# A nanobody against a helical face of a plant protein

A helical surface that mixes nonpolar and charged side chains poses two chemical problems. A binder must cover leucines and isoleucines with groups of matching shape, and it must accommodate nearby glutamates and arginines, which are costly to take out of water without a partner. Here that surface belongs to a telomere length regulation protein conserved domain-containing protein from Mesangiospermae, possibly a single domain of it.

The target sequence is: MKCIAMHPEASAVAPALLDMIRSRAVSHHPEAYVRRSVLFAASCILIALHPSYVASSLIEGNQDVSTGLEWIRTWALHVAETDPDTECTSMAMTCLRLHSEMALQTSRALESADHSKA

The starting nanobody is: QVQLQESGGGLVMTGGSLRLSCAVSGRTSNTKAMAWFRQAPGKEREFVSGMRWGSGSTYSADSVKDRFTISRDKTKNTVYLQMNSLKPEDTAVYYCAAVVYSSSSGGDGGFLRTYWGQGTQVTVSS

Predicted complex (target, then binder):
């Protein structure tokens, strides 16, 4: 299976994808397979985002990116704690791990990206 | 947790200067960036100027970059915004923000969070 989020242009469309994932109709769907699809999409986005893009977005107050990433974390925590479908909870834990890895790499980009002297 | 306290706002005439301060308290060792934003009545909050905390590298919005300067005093955990050549269109509530890396126990499971101050009013009269 091919993950669209591995495409080089994923960072350019990330705000729109994050906003779609926040949609209440999609993320709180009564059918577990729909919720699993949303968790998969969120994980693909987290893999595809470049830490330097996220770092710049946070400094400049890009609310689509910052709010979307915070929503993914909060929602995945909720799913991991409360979802009756065990595959949803397993996928939520994976999403949280990927979110944590993105946050760490973004933190490192914030510390080192100013060495742009060439 | 991180807490931000702005000061230095007020009323000033066109062409005047003002210096804003933002004191940062709490777990400041994980602060990765600081920034100033502003919000005029009826408008969206907009980025003004930002700084990466470790290196001191700065960036400012085009509309202010020749007039406003962000700076810091690391010993006081304070960031400043020097505003020169003020114009009526600079009238806004100015907010300080900090991007902080927060980790759970053991350092794994971290996340980035932006903390906001309450804002300080700057009014530039003609």
């Amino acid at each position: 299976m091919k993950c669209i989020a591995m495409h080089p242009e994923a960072s350019a469309v990330a705000p729109a994808l994050l906003d779609m994932i926040r949609s209440r109709a999609v993320s709180h769907h009564p059918e577990a397979y729909v919720r699993r699809s949303v968790l998969f999409a969120a994980s693909c986005i987290l893999i595809a985002l470049h830490p330097s893009y996220v770092a710049s977005s946070l400094i400049e107050g890009n609310q689509d990116v910052s709010t979307g990433l915070e929503w993914i974390r909060t929602w995945a925590l909720h799913v991991a704690e409360t979802d009756p479908d065990t595959e949803c909870t397993s996928m939520a834990m994976t999403c949280l791990r990927l979110h944590s890895e993105m946050a760490l790499q973004t933190s490192r980009a914030l510390e080192s990206a100013d060495h742009s002297k060439a | 947790q991180v807490q931000l306290q702005e000061s230095g706002g007020g009323l000033v005439m066109t062409g005047g200067s003002l210096r804003l301060s933002c004191a940062v308290s709490g777990r400041t060792s994980n602060t990765k960036a600081m920034a100033w934003f502003r919000q005029a009545p009826g408008k969206e909050r907009e980025f003004v100027s930002g700084m990466r905390w470790g290196s001191g590298s700065t960036y400012s919005a085009d509309s202010v970059k020749d007039r406003f300067t962000i700076s810091r005093d690391k010993t006081k955990n304070t960031v400043y915004l020097q505003m020169n050549s003020l114009k009526p269109e600079d009238t806004a509530v100015y907010y300080c923000a900090a991007v902080v890396y927060s980790s759970s126990s053991g350092g794994d499971g971290g996340f980035l969070r932006t903390y906001w101050g309450q804002g300080t009013q700057v009014t530039v009269s003609s």

No experiment stands behind these structures or binding outcomes; all are predictions. Numbering is sequential along each chain, with no antibody scheme applied.

In the starting model, the binder's CDR3 loop lies against target L58, R73 and the helix from S100 to S107. Binder A33, F47 and R52 gather around target I59, while binder K32 forms a salt bridge with target E111. Each round alters the template, the best design so far, and is judged against it.

## CDR2 and CDR3 along the helices

Round 1 changes S to D at position 57 and L to F at position 112, and the variant is expected to be a much weaker binder. In the template, binder S57 only grazes target D114, while L112 sits against target L58, A103 and T106. The variant has no reliable modelled pose. An aspartate could repel D114, and a rigid ring could crowd the space that leucine fills.

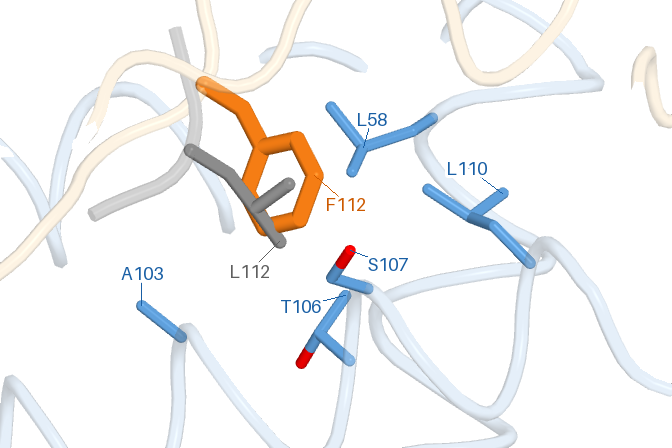
L to F at binder position 112, with the old side chain in gray, the new one in orange, and target L58, A103, T106, S107 and L110 in blue. Each close-up shows one of several predicted models, with close polar atoms joined by dashes; the text counts only contacts that most of the models share.

In round 2, R to Y at position 52 with L to D at position 112 is computed to be highly unfavorable. Binder R52 ordinarily rests on target I59 and L110, which suit the hydrocarbon stretch of its side chain. No convincing complex emerges after the change. Tyrosine lacks arginine's flexibility, and aspartate would put a charge beside target L58, so either might be responsible.

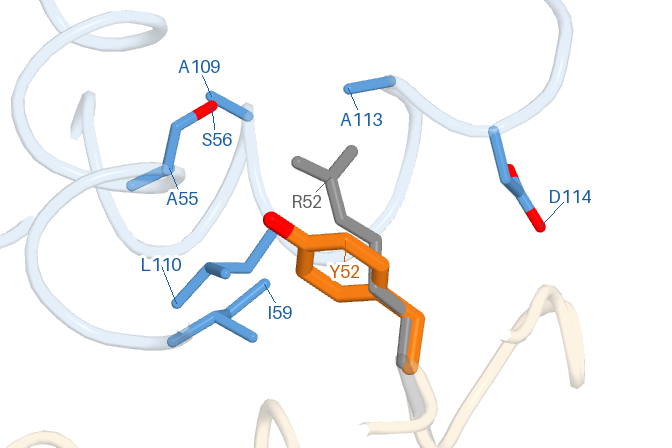
R to Y at position 52, laid onto the template's pose, near target I59, A109 and L110.

Round 3 makes two substitutions, V to I at position 99 and Y to L at position 101, which together are expected to hurt badly. Binder V99 touches target L58 in the template, and Y101 spreads across target A103, L104 and S107. Leucine cannot offer the same broad, flat face, but with the variant's placement uncertain, neither substitution can be singled out.

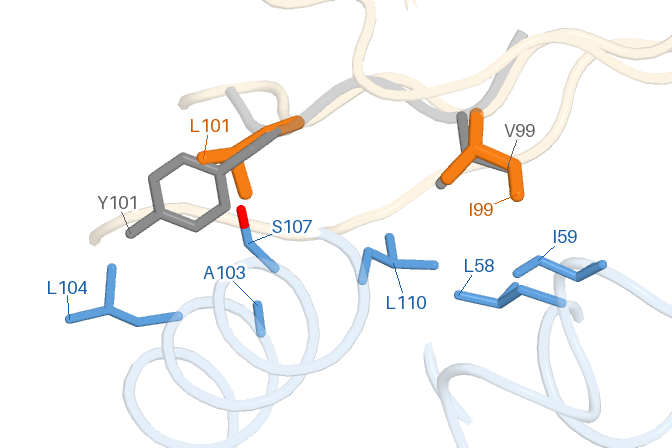
Y to L at position 101 and V to I at position 99, with target L58, I59, A103, L104 and S107.

A far weaker binder is expected from round 4, which changes R to D at position 52 and G to Y at position 110. Again no dependable pose is found. Aspartate is short and charged, a poor match for target I59 and L110. Binder G110 hydrogen-bonds through its backbone to target S100, an approach that may leave no room for a ring.

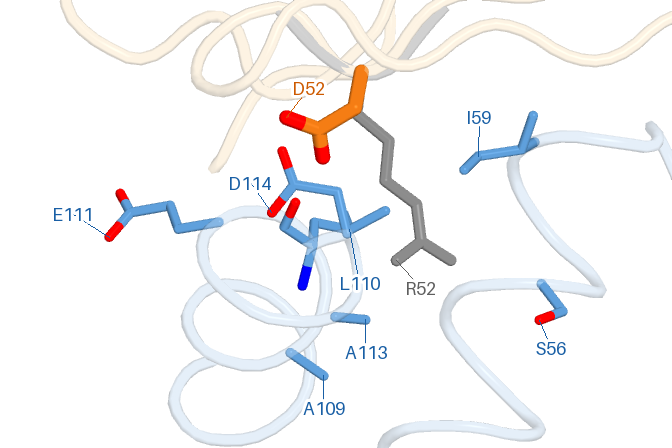
R to D at position 52, laid onto the template's pose, near target I59, L110, E111 and D114.

## Around target I59 and S100

Round 5 introduces A to I at position 35 and R to I at position 52, and the pair is computed to be unfavorable. Binder I35 presses on target I59, which alanine scarcely reached, but I52 only brushes target I59, L110 and H115. New hydrogen bonds link binder K32 to target S107 and binder Y59 to the backbone of target I59. Meanwhile binder A33 and F47 lose their hold on I59, and F47 also leaves target E60. The gains apparently do not repay the lost packing.

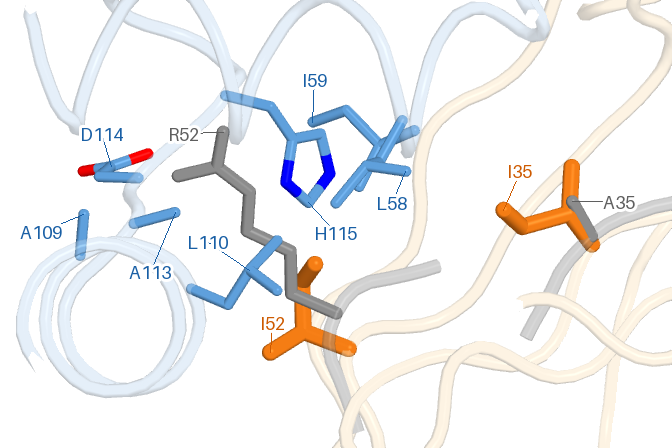
R to I at position 52 and A to I at position 35, with target L58, I59, L110 and H115.

For round 6, Y to F at position 101 and G to S at position 109 are expected to hurt severely. Binder F101 keeps the contacts with target A103, L104 and S107. Binder S109 loses glycine's backbone hydrogen bond to target S100 and retains only a faint contact there. These modest differences do not explain so large a penalty.

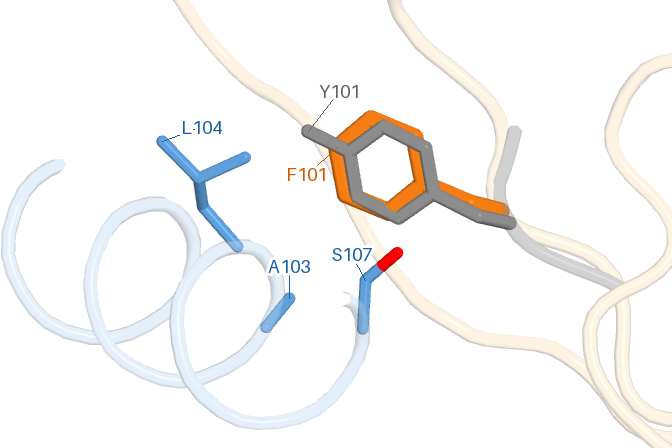
Y to F at position 101, beside target A103, L104 and S107.

Round 7 combines D to E at position 108 with G to Y at position 110, and is computed to be strongly unfavorable. Binder D108 hardly meets target S100 in the template, whereas G110 is hydrogen-bonded to it. The variant cannot be placed with confidence. Tyrosine at 110 has now twice accompanied this result, suggesting that the loop needs glycine's small size or backbone freedom.

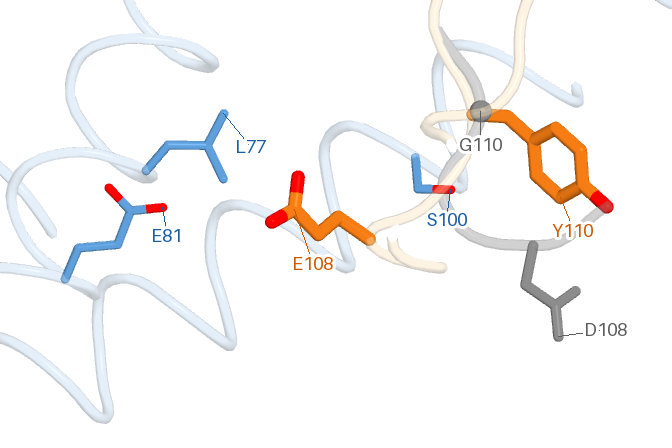
G to Y at position 110 and D to E at position 108, with target L77, E81 and S100.

In round 8, V to I at position 99 and G to L at position 109 give what is expected to be a stronger binder. With one more carbon, binder I99 keeps target L58 and also reaches I59. Binder L109 trades the backbone hydrogen bond for side-chain packing against target L96 and S100. Both plausibly bury more nonpolar surface, though their shares cannot be separated. Evidently isoleucine at 99, also present in round 3, can be accommodated, and the hydrogen bond at 109 is dispensable. Both substitutions enter the template.

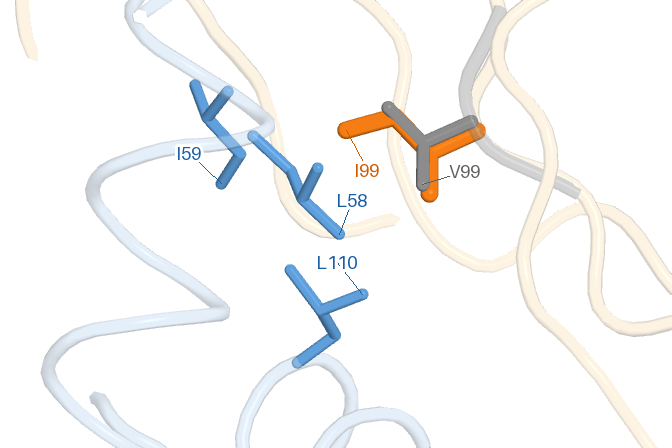
V to I at position 99, beside target L58, I59 and L110.

## The CDR3 aromatics and the edge of CDR2

Round 9 changes Y to L at position 101 and F to Y at position 111, and is expected to hurt. Binder L101 still meets target L104 and S107 but no longer covers A103. Binder Y111 lies against target R73, as phenylalanine did. A close approach of like charges, binder R113 and target R73, disappears, yet any relief is apparently outweighed, perhaps by the reduced coverage at 101.

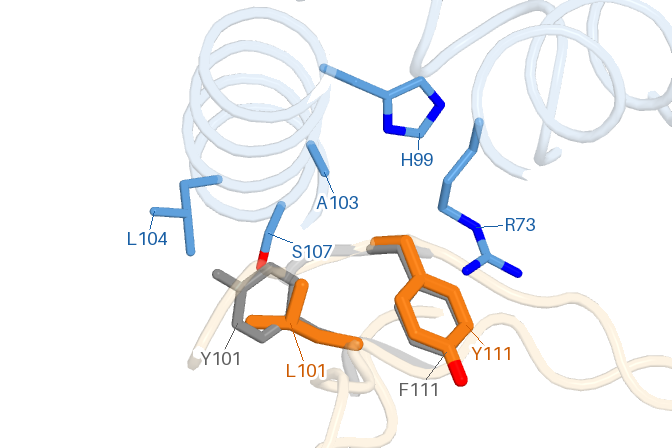
Y to L at position 101 and F to Y at position 111, with target R73, H99, A103, L104 and S107.

With S to K at position 55 and F to A at position 111, round 10 is expected to yield a much weaker binder. Binder S55 makes only glancing contact with target E111 in the template, and the variant has no trustworthy pose to show whether lysine would reach it. Alanine removes the ring that lay against target R73. Aromatic faces pair well with arginine, so that loss is a plausible cause.

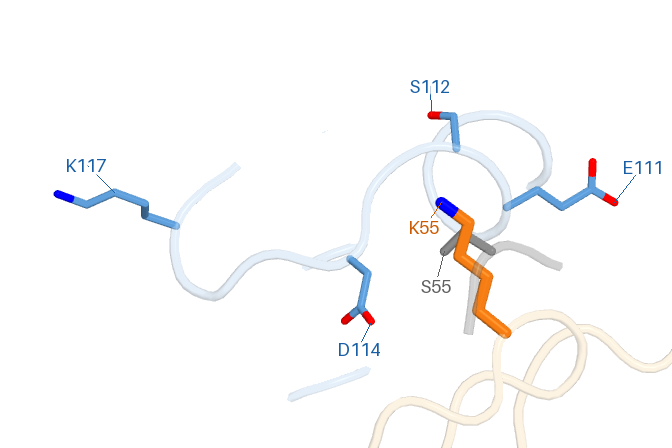
S to K at position 55, near target E111, S112, D114 and K117.

Round 11, S to R at position 55 with F to Y at position 111, is computed to be unfavorable. Binder R55 settles against target A113 and forms no salt bridge with E111, while binder Y111 keeps the contact with target R73. The contacts offer no clear explanation. Both variants carrying Y111 fall behind the template, so its hydroxyl may be unwelcome, but it is never tested alone.

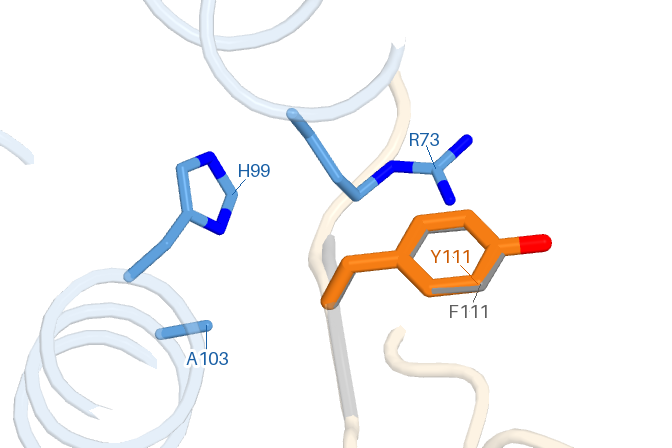
F to Y at position 111, beside target R73, H99 and A103.

## The surface around target L58

Round 12 brings D to I at position 108 and L to W at position 112, which are expected to hurt greatly. No reliable complex is modelled. Binder D108 has no persistent target contact in this template, so suspicion falls mainly on tryptophan, which is probably too large for leucine's place among target L58, A103 and T106.

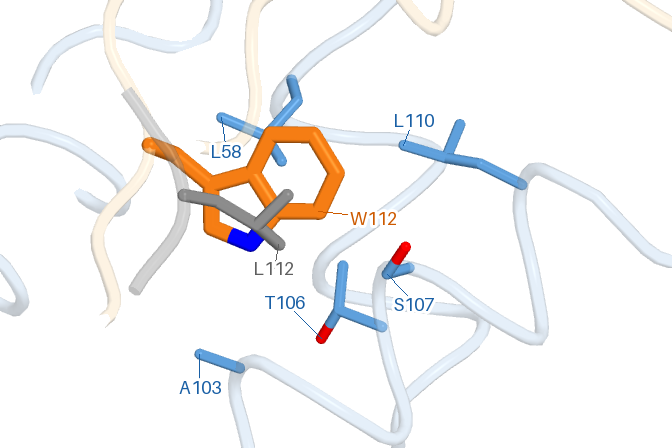
L to W at position 112, with target L58, A103, T106, S107 and L110.

In round 13, G to M at position 50 and I to L at position 99 are computed to be very unfavorable. The binding pose becomes uncertain. Binder G50 just skims target I59, and a methionine there may have nowhere to go. Leucine at 99 keeps isoleucine's size but moves its branch, which could spoil the fit against target L58 and I59.

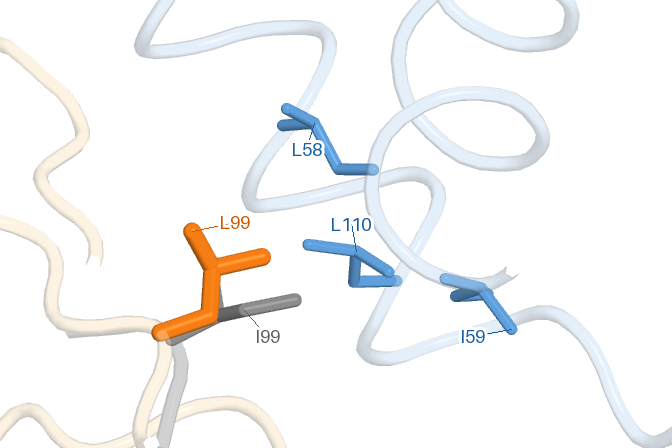
I to L at position 99, beside target L58, I59 and L110.

A much weaker binder is expected in round 14, from G to S at position 110 and L to Y at position 112. The model gives no credible placement. Even serine might disturb the backbone approach to target S100, and tyrosine puts another ring where leucine met target L58, A103 and T106.

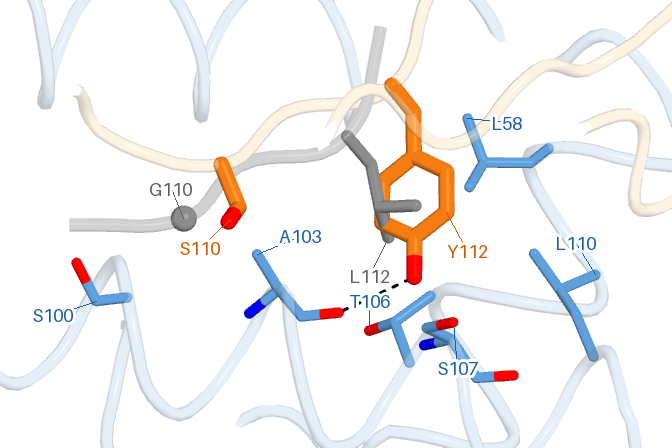
L to Y at position 112 and G to S at position 110, with target L58, S100, A103 and T106.

Round 15 changes G to P at position 110 and L to V at position 112, and is expected to hurt substantially. Binder P110 touches target S100, but the backbone hydrogen bond is gone; proline has no amide hydrogen and restricts the loop. The shorter V112 keeps target A103 and T106 but misses L58. Although binder W116 gains target Q63, binder A33 and F47 lose target I59, and binder Y59 loses target E60. The disturbance seems to spread well beyond CDR3.

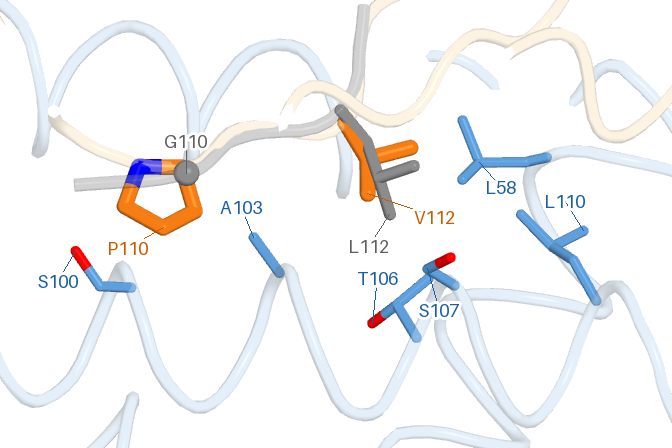
L to V at position 112 and G to P at position 110, with target L58, S100, A103 and T106.

## CDR2 and the target's C-terminal end

Round 16 pairs R to L at position 52 with S to G at position 57, and is computed to be unfavorable. Binder L52 retains target I59 but gives up L110, and G57 loses serine's marginal contact with target D114. Binder A33 and F47 also slip off target I59, and binder K32 stops packing against target E111. Leucine may be too short to do arginine's job.

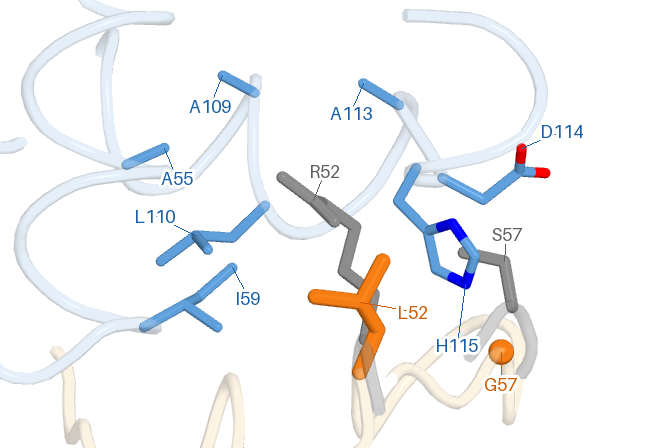
R to L at position 52 and S to G at position 57, with target I59, L110, D114 and H115.

In round 17, R to M at position 52 and S to L at position 57 are expected to make a weaker binder. The long, flexible M52 keeps target I59 and L110 and adds H115, while binder L57 meets target A113 and H115. Only binder Y59's packing on target E60 is lost. Since the added contacts bring no net benefit, arginine's polar tip may matter as well as its length.

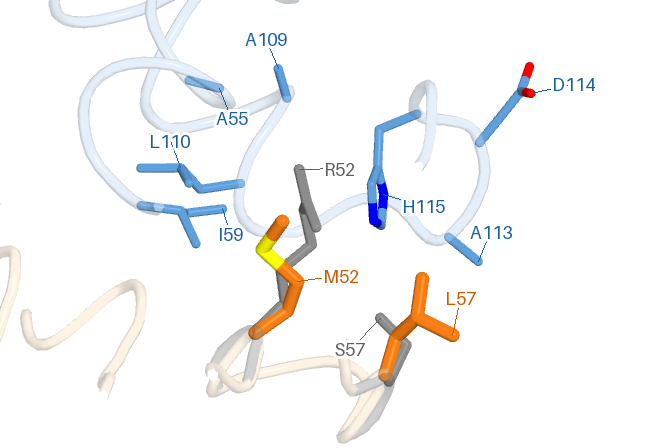
R to M at position 52 and S to L at position 57, with target I59, L110, A113 and H115.

Round 18 changes M to A at position 34 and G to K at position 54, and the pair is expected to help. Binder position 34 has no lasting target contact before or after. Binder K54 lies against target E111, which glycine did not engage, while binder K32 loses its packing there but keeps its salt bridge. A second positive charge near the glutamate is a reasonable explanation, although an indirect effect of A34 cannot be excluded. Both substitutions are carried forward.

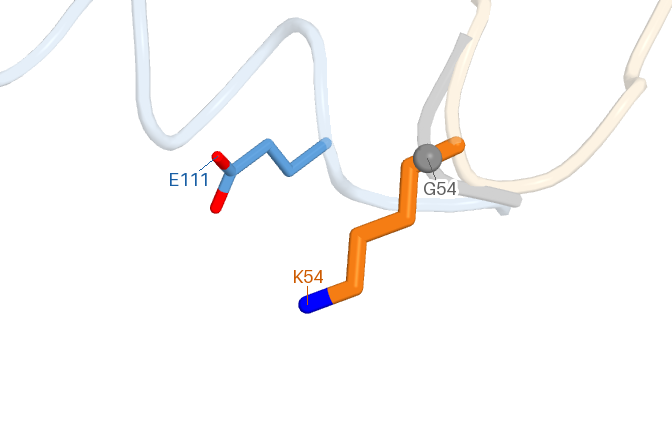
G to K at position 54, beside target E111.

## What the target asks of a binder

The best design overall is that of round 18, with A34, K54, I99 and L109. It has a confidently modelled interface and is expected to be a stronger binder than the starting nanobody.

Its sequence is: QVQLQESGGGLVMTGGSLRLSCAVSGRTSNTKAAAWFRQAPGKEREFVSGMRWKSGSTYSADSVKDRFTISRDKTKNTVYLQMNSLKPEDTAVYYCAAIVYSSSSGGDLGFLRTYWGQGTQVTVSS

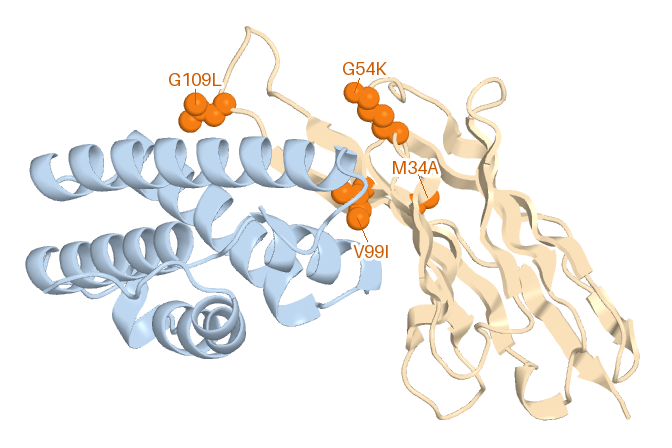
The whole final complex, with the target in pale blue, the binder in pale orange, and the side chains that differ from the start as orange spheres.

The predictions favor closely fitted aliphatic side chains in CDR3: isoleucine at 99 against target L58 and I59, leucine at 109 against target L96 and S100, and leucine at 112 among target L58, A103 and T106. They also favor keeping binder Y101 across target A103, L104 and S107, binder F111 against target R73, and binder G110 with its backbone hydrogen bond to target S100. Binder A33, A35, F47 and Y59 complete the cover of target I59, and binder F37 meets target E60 and G61.

At the edges, the favored side chains are long and positively charged. In the final model, binder R52 rests on target L110 and hydrogen-bonds to the backbone of target A109 and S112. Binder K32 and K54 meet target E111, and binder R113 forms a salt bridge with target E70, though it also lies near target R73.

Because every substitution is tested in a pair, the warnings are inferences. The predictions argue against replacing binder R52 or G110, putting a ring, a charge or a shorter side chain at 112, and removing the rings at 101 or 111. They give no support to positive charge at 55, or to new contacts gained at the expense of the packing around target I59.